Researcher: The starting design is a 119-residue nanobody against a NUDIX hydrolase from Planctomycetota, numbered sequentially rather than by an antibody scheme.

Target: MPDLWANTRVIGLIQRFDNAYLVCRAAGDPTVPWTFPTGETAPGESCEAAMRRCGESLLGMRLEIDVGQPPIAAVLEGRPMTLRYFFCGVLGERPPQPPRVEHRWVRKDELLTLPVDPLHADVIRWLAQQPL

Nanobody: QVQLQESGGGLVQAGGSLRLSCAASGSSVSSYSMGWYRQAPGKLRELVAAIRRSGNTYYADSVKGRFTISRDNAKNTVYLQMNSLKAEDTAVYYCNAKLYRLPGDLDYWGQGTQVTVSS

The predicted pose of the binder on its target:
């Protein structure tokens, strides 16, 4: 139904081509766990458009959407949500605006060593288990 | 499931050129992120070049400006044009097709083709 995807949280699995993924957190607070870049769809906005908008607004990056994963039902802060993960690359020779969040590139075999948002625990385990 | 067959390797003098081909069957190359890897004796396999489903490309620093990856969807084939070859480019070159997904990526590999650069 069209109204269900309007409550979609998009999450970027943004890759550096080899074995690294981008993790981020709010700038200026080192106690916050690392997470993946995320945002919610606006009314009438496709998940792919929301994912690109999140990359630009959070990271100052133009994202190339490779492939979206099947939606997952979740409850976030008591609110029913649909989650959709997207494998992404970063377009571009021209850095856009400065990032609004702290970010780092982490090798996938090192993802389990980070304090990360438990929402993504299964995804992180799956990524970390892939061959280098 | 895709099957990959590399060809075009051989012996070439330093400064020369080769074009590797990776012919795919069973599935379209356009459904995958395609890559060329190489492995020299005693070394780990390394990514040399890749082309995403979108057509966006990546090159290892050691080959930038000398190698070009391209894809021909009508022939279901991926190419690696290798120019200005150096002795350190000597390796077995492997074609890879990757489908990113959760819970795990799918990787398909060819058998490899030998490239030997004589100095």
């Amino acid at each position: 139904m069209p109204d269900l995807w309007a409550n979609t949280r998009v999450i970027g699995l943004i890759q550096r081509f080899d074995n690294a993924y981008l993790v981020c957190r709010a700038a200026g607070d080192p106690t916050v766990p690392w997470t993946f870049p995320t945002g919610e769809t606006a009314p009438g906005e496709s998940c792919e458009a929301a994912m690109r908008r999140c990359g630009e607004s959070l990271l100052g990056m133009r994202l190339e959407i490779d492939v979206g994963q099947p939606p997952i039902a979740a409850v976030l802060e008591g609110r029913p949500m649909t989650l959709r993960y997207f494998f992404c690359g970063v377009l571009g020779e021209r850095p856009p605006q400065p990032p609004r969040v702290e970010h780092r590139w982490v090798r996938k075999d090192e993802l389990l060593t980070l304090p990360v948002d438990p929402l993504h625990a299964d995804v992180i385990r799956w990524l970390a288990q892939q061959p280098l | 499931q895709v099957q990959l067959q590399e060809s075009g390797g051989g012996l070439v003098q330093a400064g020369g050129s080769l074009r590797l081909s990776c012919a795919a069957s069973g599935s379209s190359v356009s459904s995958y992120s395609m890559g060329w890897y190489r492995q020299a004796p005693g070394k780990l396999r390394e990514l040399v070049a890749a082309i995403r489903r979108s057509g966006n490309t990546y090159y290892a620093d050691s080959v930038k400006g000398r190698f070009t990856i391209s894809r021909d969807n009508a022939k279901n084939t991926v190419y690696l044009q290798m120019n200005s070859l150096k002795a350190e480019d000597t390796a077995v070159y492997y074609c890879n097709a990757k489908l990113y997904r959760l819970p795990g990526d799918l990787d398909y590999w060819g058998q490899g083709t030998q490239v030997t650069v004589s100095s």

How does it sit?

Modeller: Every structure and outcome here reflects a prediction model's view, not a laboratory measurement. In the binder's CDR2 loop, Arg52 forms salt bridges with target Glu64 and Asp66, Arg53 also pairs with Asp66, and Ala50 and Tyr58 rest against target Phe17. In CDR3, Tyr100, Leu102 and Pro103 cover a largely hydrophobic patch spanning the target's strands and a helix.

Researcher: What does R53S do in CDR2?

Modeller: It scores below the starting design, which remains our baseline, the best design so far. Arg53 makes a salt bridge to target Asp66 and a hydrogen bond to its backbone. Serine holds no lasting contact, probably because it is short and uncharged.

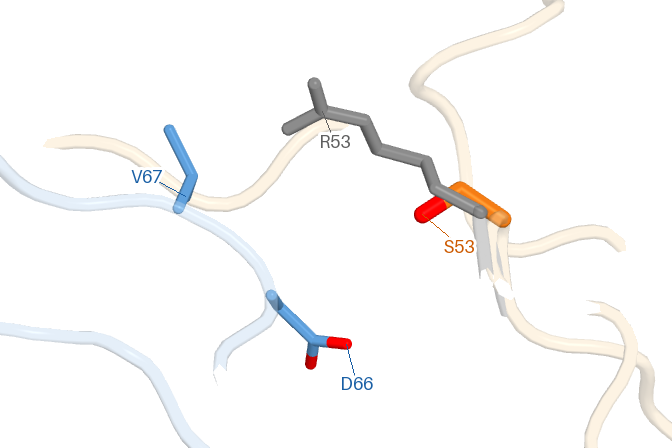
R53S beside target Asp66 and Val67, with the old side chain gray, the new one orange and target residues blue. In every panel, a dashed line is a polar contact in that particular model; the discussion ignores those that don't recur across predictions.

Researcher: And L102Q in CDR3?

Modeller: That variant is far less likely to bind, by the model. Leu102 nestles among target Leu13, Gln69, Tyr85, Phe87, Val123 and Trp126. With glutamine, the nanobody cannot be placed reliably. Burying a polar amide in this mostly greasy pocket is presumably costly.

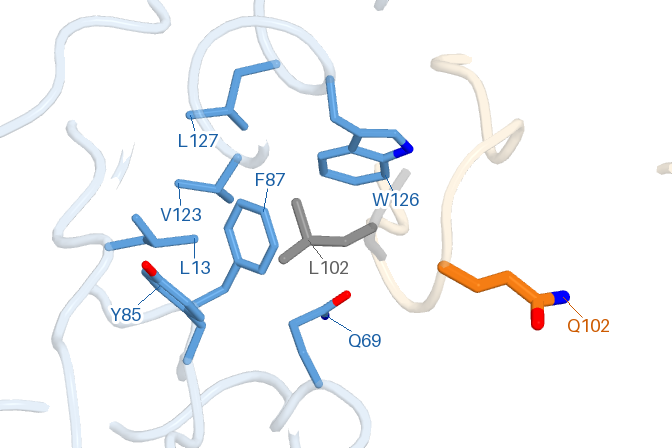
L102Q among target Leu13, Tyr85, Phe87, Val123 and Trp126.

Researcher: What about S33V, A50S and L102G, one replacement in each CDR?

Modeller: Together they score far below the baseline, and no dependable pose emerges. Glycine removes the side chain filling the pocket, a plausible cause. But binder Ala50 also turns polar beside target Phe17, and Ser33, previously without a steady partner, changes too, so the blame cannot be assigned.

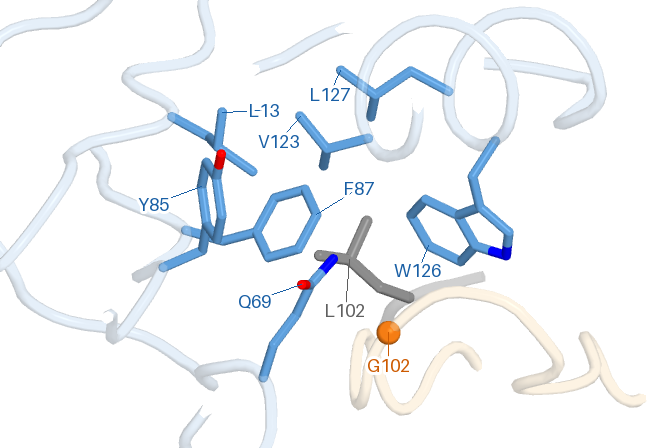
L102G with target Leu13, Tyr85, Phe87, Val123 and Trp126.

Researcher: How does Y100R in CDR3 fare?

Modeller: It scores about level with the baseline and is not kept. Tyr100 lies against target Gln15 and Phe87. Arginine still leans on Phe87 and hydrogen-bonds to target Gln15 and Tyr21, while binder Arg52 loses its bond to Gln15. The gains and losses may cancel.

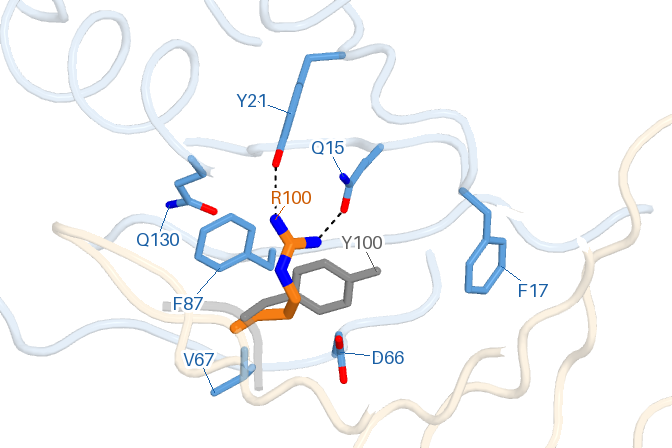
Y100R near target Gln15, Tyr21 and Phe87.

Researcher: Suppose Y58F in CDR2 comes with L102I and D107N in CDR3.

Modeller: This variant is superior by the score and becomes the baseline, carrying all three forward. Phe58 keeps the contact with target Phe17, and Ile102 keeps the pocket contacts and a backbone hydrogen bond to target Gln69. Where Asp107 had no stable partner, Asn107 bonds to the backbone of target Leu132. The binder's framework joins in, with Tyr37 and Arg45 against Leu132 and Leu47 against Phe17. Leu132 ends the target chain, so removing a negative charge near its carboxylate may help, though no replacement is tested alone.

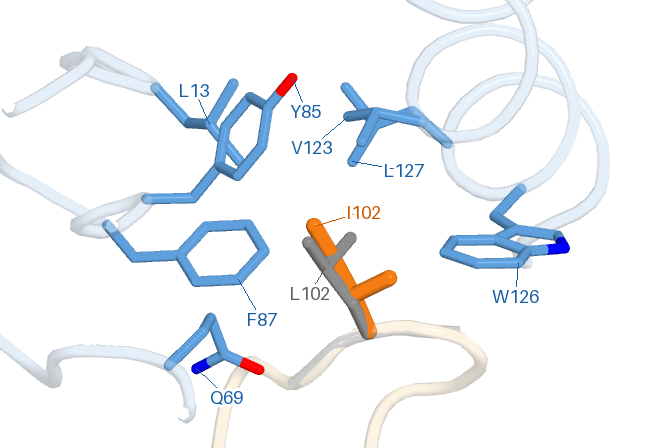
L102I among target Gln69, Tyr85, Phe87, Val123 and Trp126.

Researcher: What follows from R52Y, R53L and F58I, all in CDR2?

Modeller: Binding becomes much less likely, by the model, which finds no trustworthy placement. In the baseline, Arg52 pairs with target Glu64, Arg53 pairs with target Asp66, and Phe58 meets target Phe17. Removing both positive charges opposite an acidic strand is a likely cause, although the lost ring could contribute.

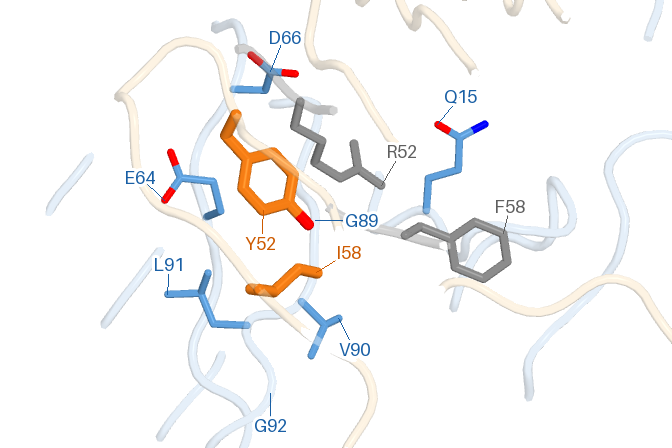
R52Y and F58I with target Gln15, Glu64 and Asp66.

Researcher: And P103N in CDR3?

Modeller: It is far inferior by the score. Pro103 sits against target Trp126, and its backbone bonds to target Gln130. Asparagine only grazes Trp126, and binder Ile102 loses that ring too. Binder Tyr100 gains a backbone bond to target Gln69, but the Arg53 salt bridge and the Arg45 contact with target Leu132 disappear. Proline probably supplies both a nonpolar surface and a rigid loop shape.

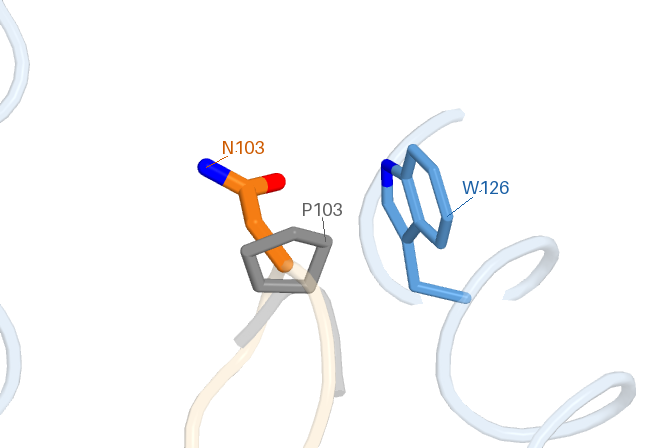
P103N beside target Trp126.

Researcher: How does Y100L compare?

Modeller: It scores far below the baseline. Leucine retains target Phe87 and adds a backbone bond to target Gln69, but gives up tyrosine's contact with target Gln15. Binder Pro103 and Asp105 lose their backbone bonds to target Gln130, and Arg45 leaves target Leu132. Since arginine is tolerated in the starting design, this position may need reach and a polar tip more than a ring.

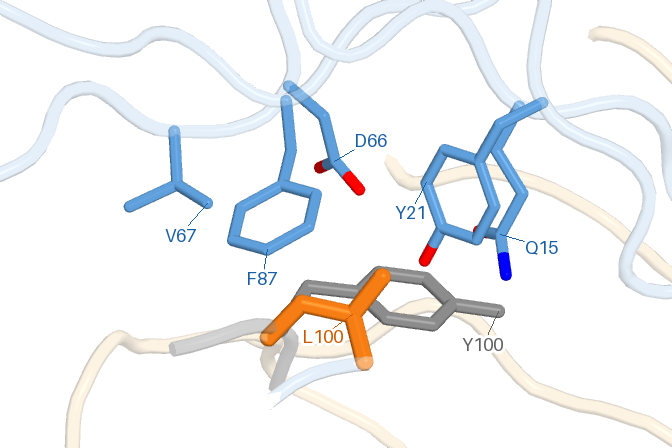
Y100L near target Gln15, Tyr21 and Phe87.

Researcher: What happens with F58D?

Modeller: The score is essentially unchanged, and Phe58 stays. Aspartate still meets target Phe17, which gains binder Ala60 as a neighbour while losing Arg52. Binder Ile102 also slips off target Leu13. An aromatic ring seems dispensable at position 58.

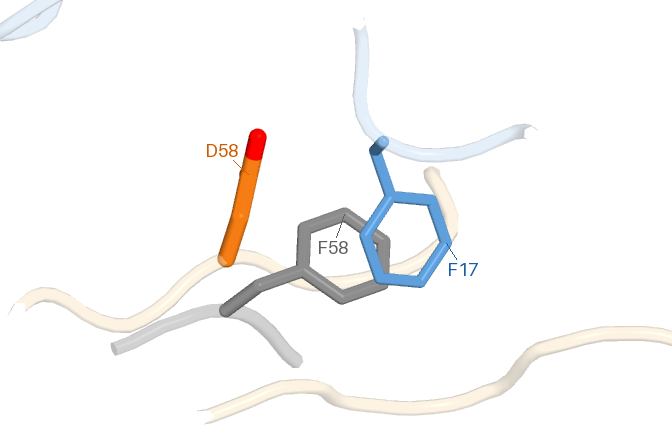
F58D beside target Phe17.

Researcher: Take S54L in CDR2 with R101T and G104T in CDR3.

Modeller: By the model, that combination is much less likely to bind. Leu54 still touches target Glu64 but lacks serine's hydrogen bond to it. Thr101 gains a bond to target Gln69, which arginine only brushed, and position 104 still just skims target Gln130. Elsewhere, binder Arg45 and Lys98 let go of target Leu132, and Arg53 loses its bond to the backbone of target Asp66. The lost hydroxyl may matter, but the three effects cannot be separated.

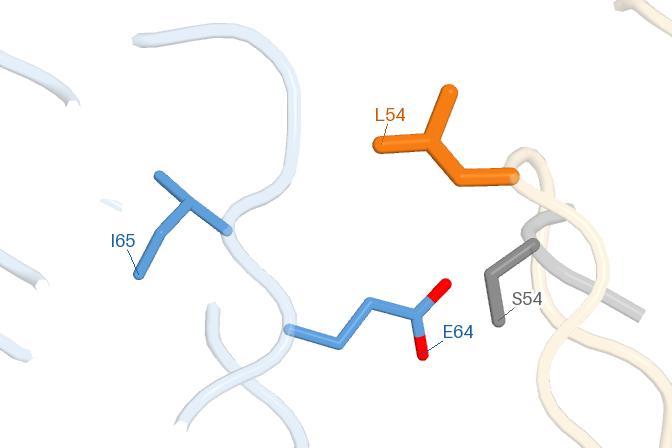
S54L beside target Glu64 and Ile65.

Researcher: What does P103D give?

Modeller: A score far below the baseline. Like asparagine, aspartate hardly reaches target Trp126 and lacks proline's backbone bond to target Gln130. Binder Tyr100 again gains a bond to target Gln69, while Arg45 leaves target Leu132 and Arg53 touches target Asp66 without a salt bridge. The repeated pattern suggests that proline helps seat the wider interface.

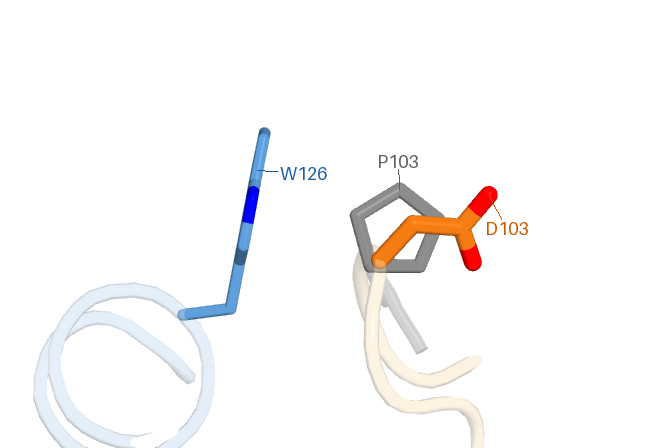
P103D beside target Trp126.

Researcher: And S33E in CDR1?

Modeller: By the score, it is greatly inferior. Ser33 lies at the fringe of target Asp66. Glutamate instead meets target Phe17, while binder Arg45, Lys98 and Asn107 all lose their hold on target Leu132. Repulsion from Asp66, or the extra bulk, may shift the nanobody.

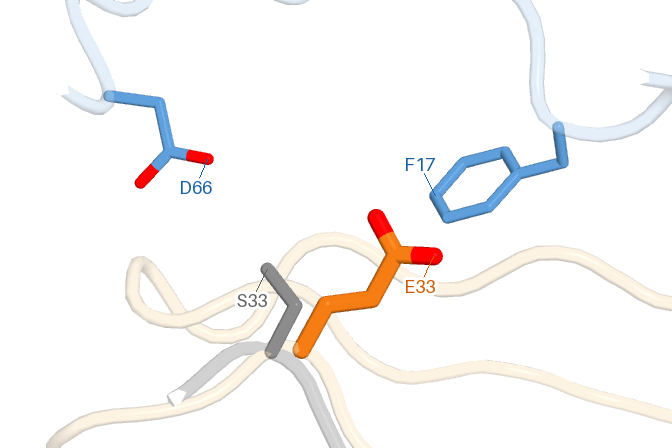
S33E near target Phe17 and Asp66.

Researcher: Where does G104R in CDR3 land?

Modeller: It scores above the baseline and is carried forward. Arginine, like glycine, makes only glancing contact with target Gln130. Binder Arg52 loses its close packing with target Glu64, as does Ile102 with target Leu13. The contacts do not explain the gain.

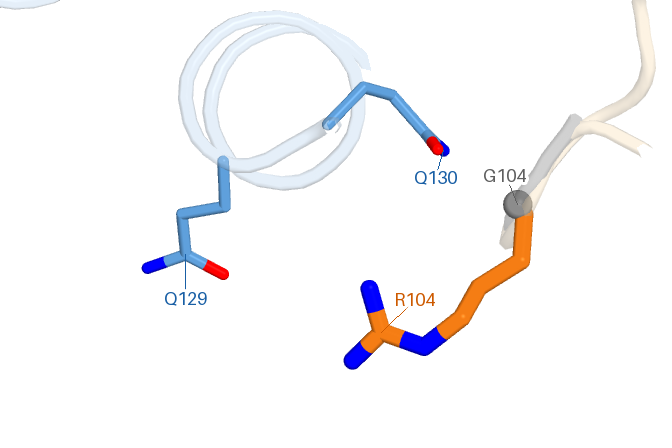
G104R near target Gln129 and Gln130.

Researcher: How about N56S in CDR2?

Modeller: It is about as likely to bind as the new baseline, by the model, so Asn56 stays. Asparagine only brushes target Phe17, Glu64 and Val90, whereas serine hydrogen-bonds to Glu64. Binder Arg52, however, loses its bond to target Gln15 and its salt bridge to target Asp66, perhaps offsetting that gain.

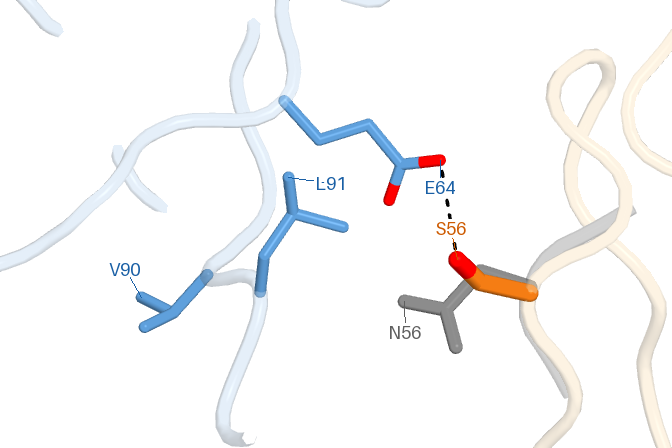
N56S near target Glu64, Val90 and Leu91.

Researcher: And N56S combined with S28T in CDR1 and P103N?

Modeller: That variant scores far below the baseline. Position 28 has no regular target contact either way. Ser56 again bonds to target Glu64, and Asn103 again gives up proline's close fit to target Trp126. New bonds from binder Ser33 and Tyr100 accompany lost contacts from Arg45, Arg52 and Arg53. P103N is the likeliest cause, given its large cost alone on the previous baseline and the neutrality of N56S.

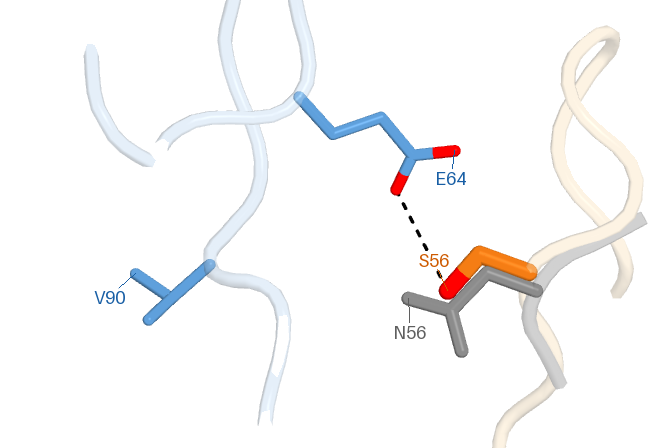
N56S with target Glu64 and Val90.

Researcher: What does R53E do?

Modeller: It makes binding far less likely, by the model, and leaves no reliable pose. Arg53 pairs with target Asp66, so glutamate would set like charges face to face. That fits the milder setback with neutral serine in the starting design.

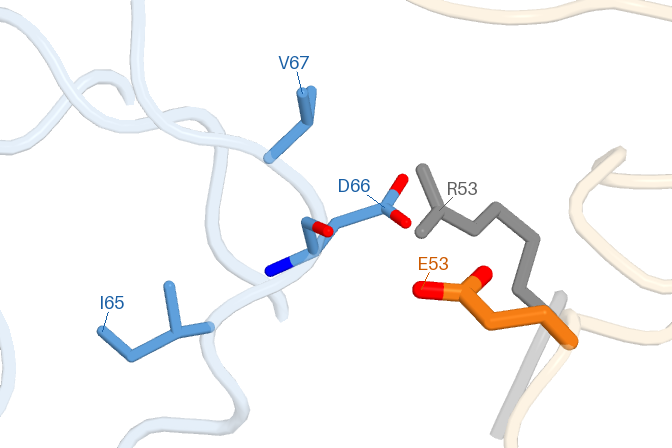
R53E laid onto the earlier design's pose, near target Ile65, Asp66 and Val67.

Researcher: Which design is best overall?

Modeller: The one carrying Y58F, L102I, G104R and D107N. It scores above the start, and its interface is predicted with moderate confidence.

Its sequence: QVQLQESGGGLVQAGGSLRLSCAASGSSVSSYSMGWYRQAPGKLRELVAAIRRSGNTFYADSVKGRFTISRDNAKNTVYLQMNSLKAEDTAVYYCNAKLYRIPRDLNYWGQGTQVTVSS

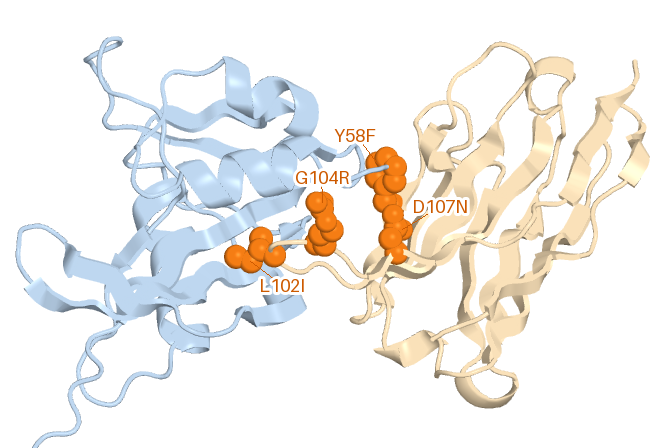
The whole final complex, with the target pale blue, the binder pale orange and side chains that differ from the start as orange spheres.

Researcher: So what does this target want from a binder?

Modeller: The predictions favor a branched hydrophobic side chain at binder position 102, in the pocket around target Phe87 and Trp126, followed by proline at 103. Position 100 suits a long side chain with a polar tip, such as tyrosine or arginine. Opposite target Glu64 and Asp66, they favor arginine at 53 and, on evidence from combined replacements only, arginine at 52 and serine at 54.

The best design also holds target Leu132 with binder Lys98, Asn107 and framework Tyr37, Arg45 and Trp109. Arginine is favored at 104 for unclear reasons, while 56 and 58 have some latitude. The predictions argue against glutamate at 33 or 53, leucine at 100, glutamine and probably glycine at 102, and asparagine or aspartate in place of Pro103.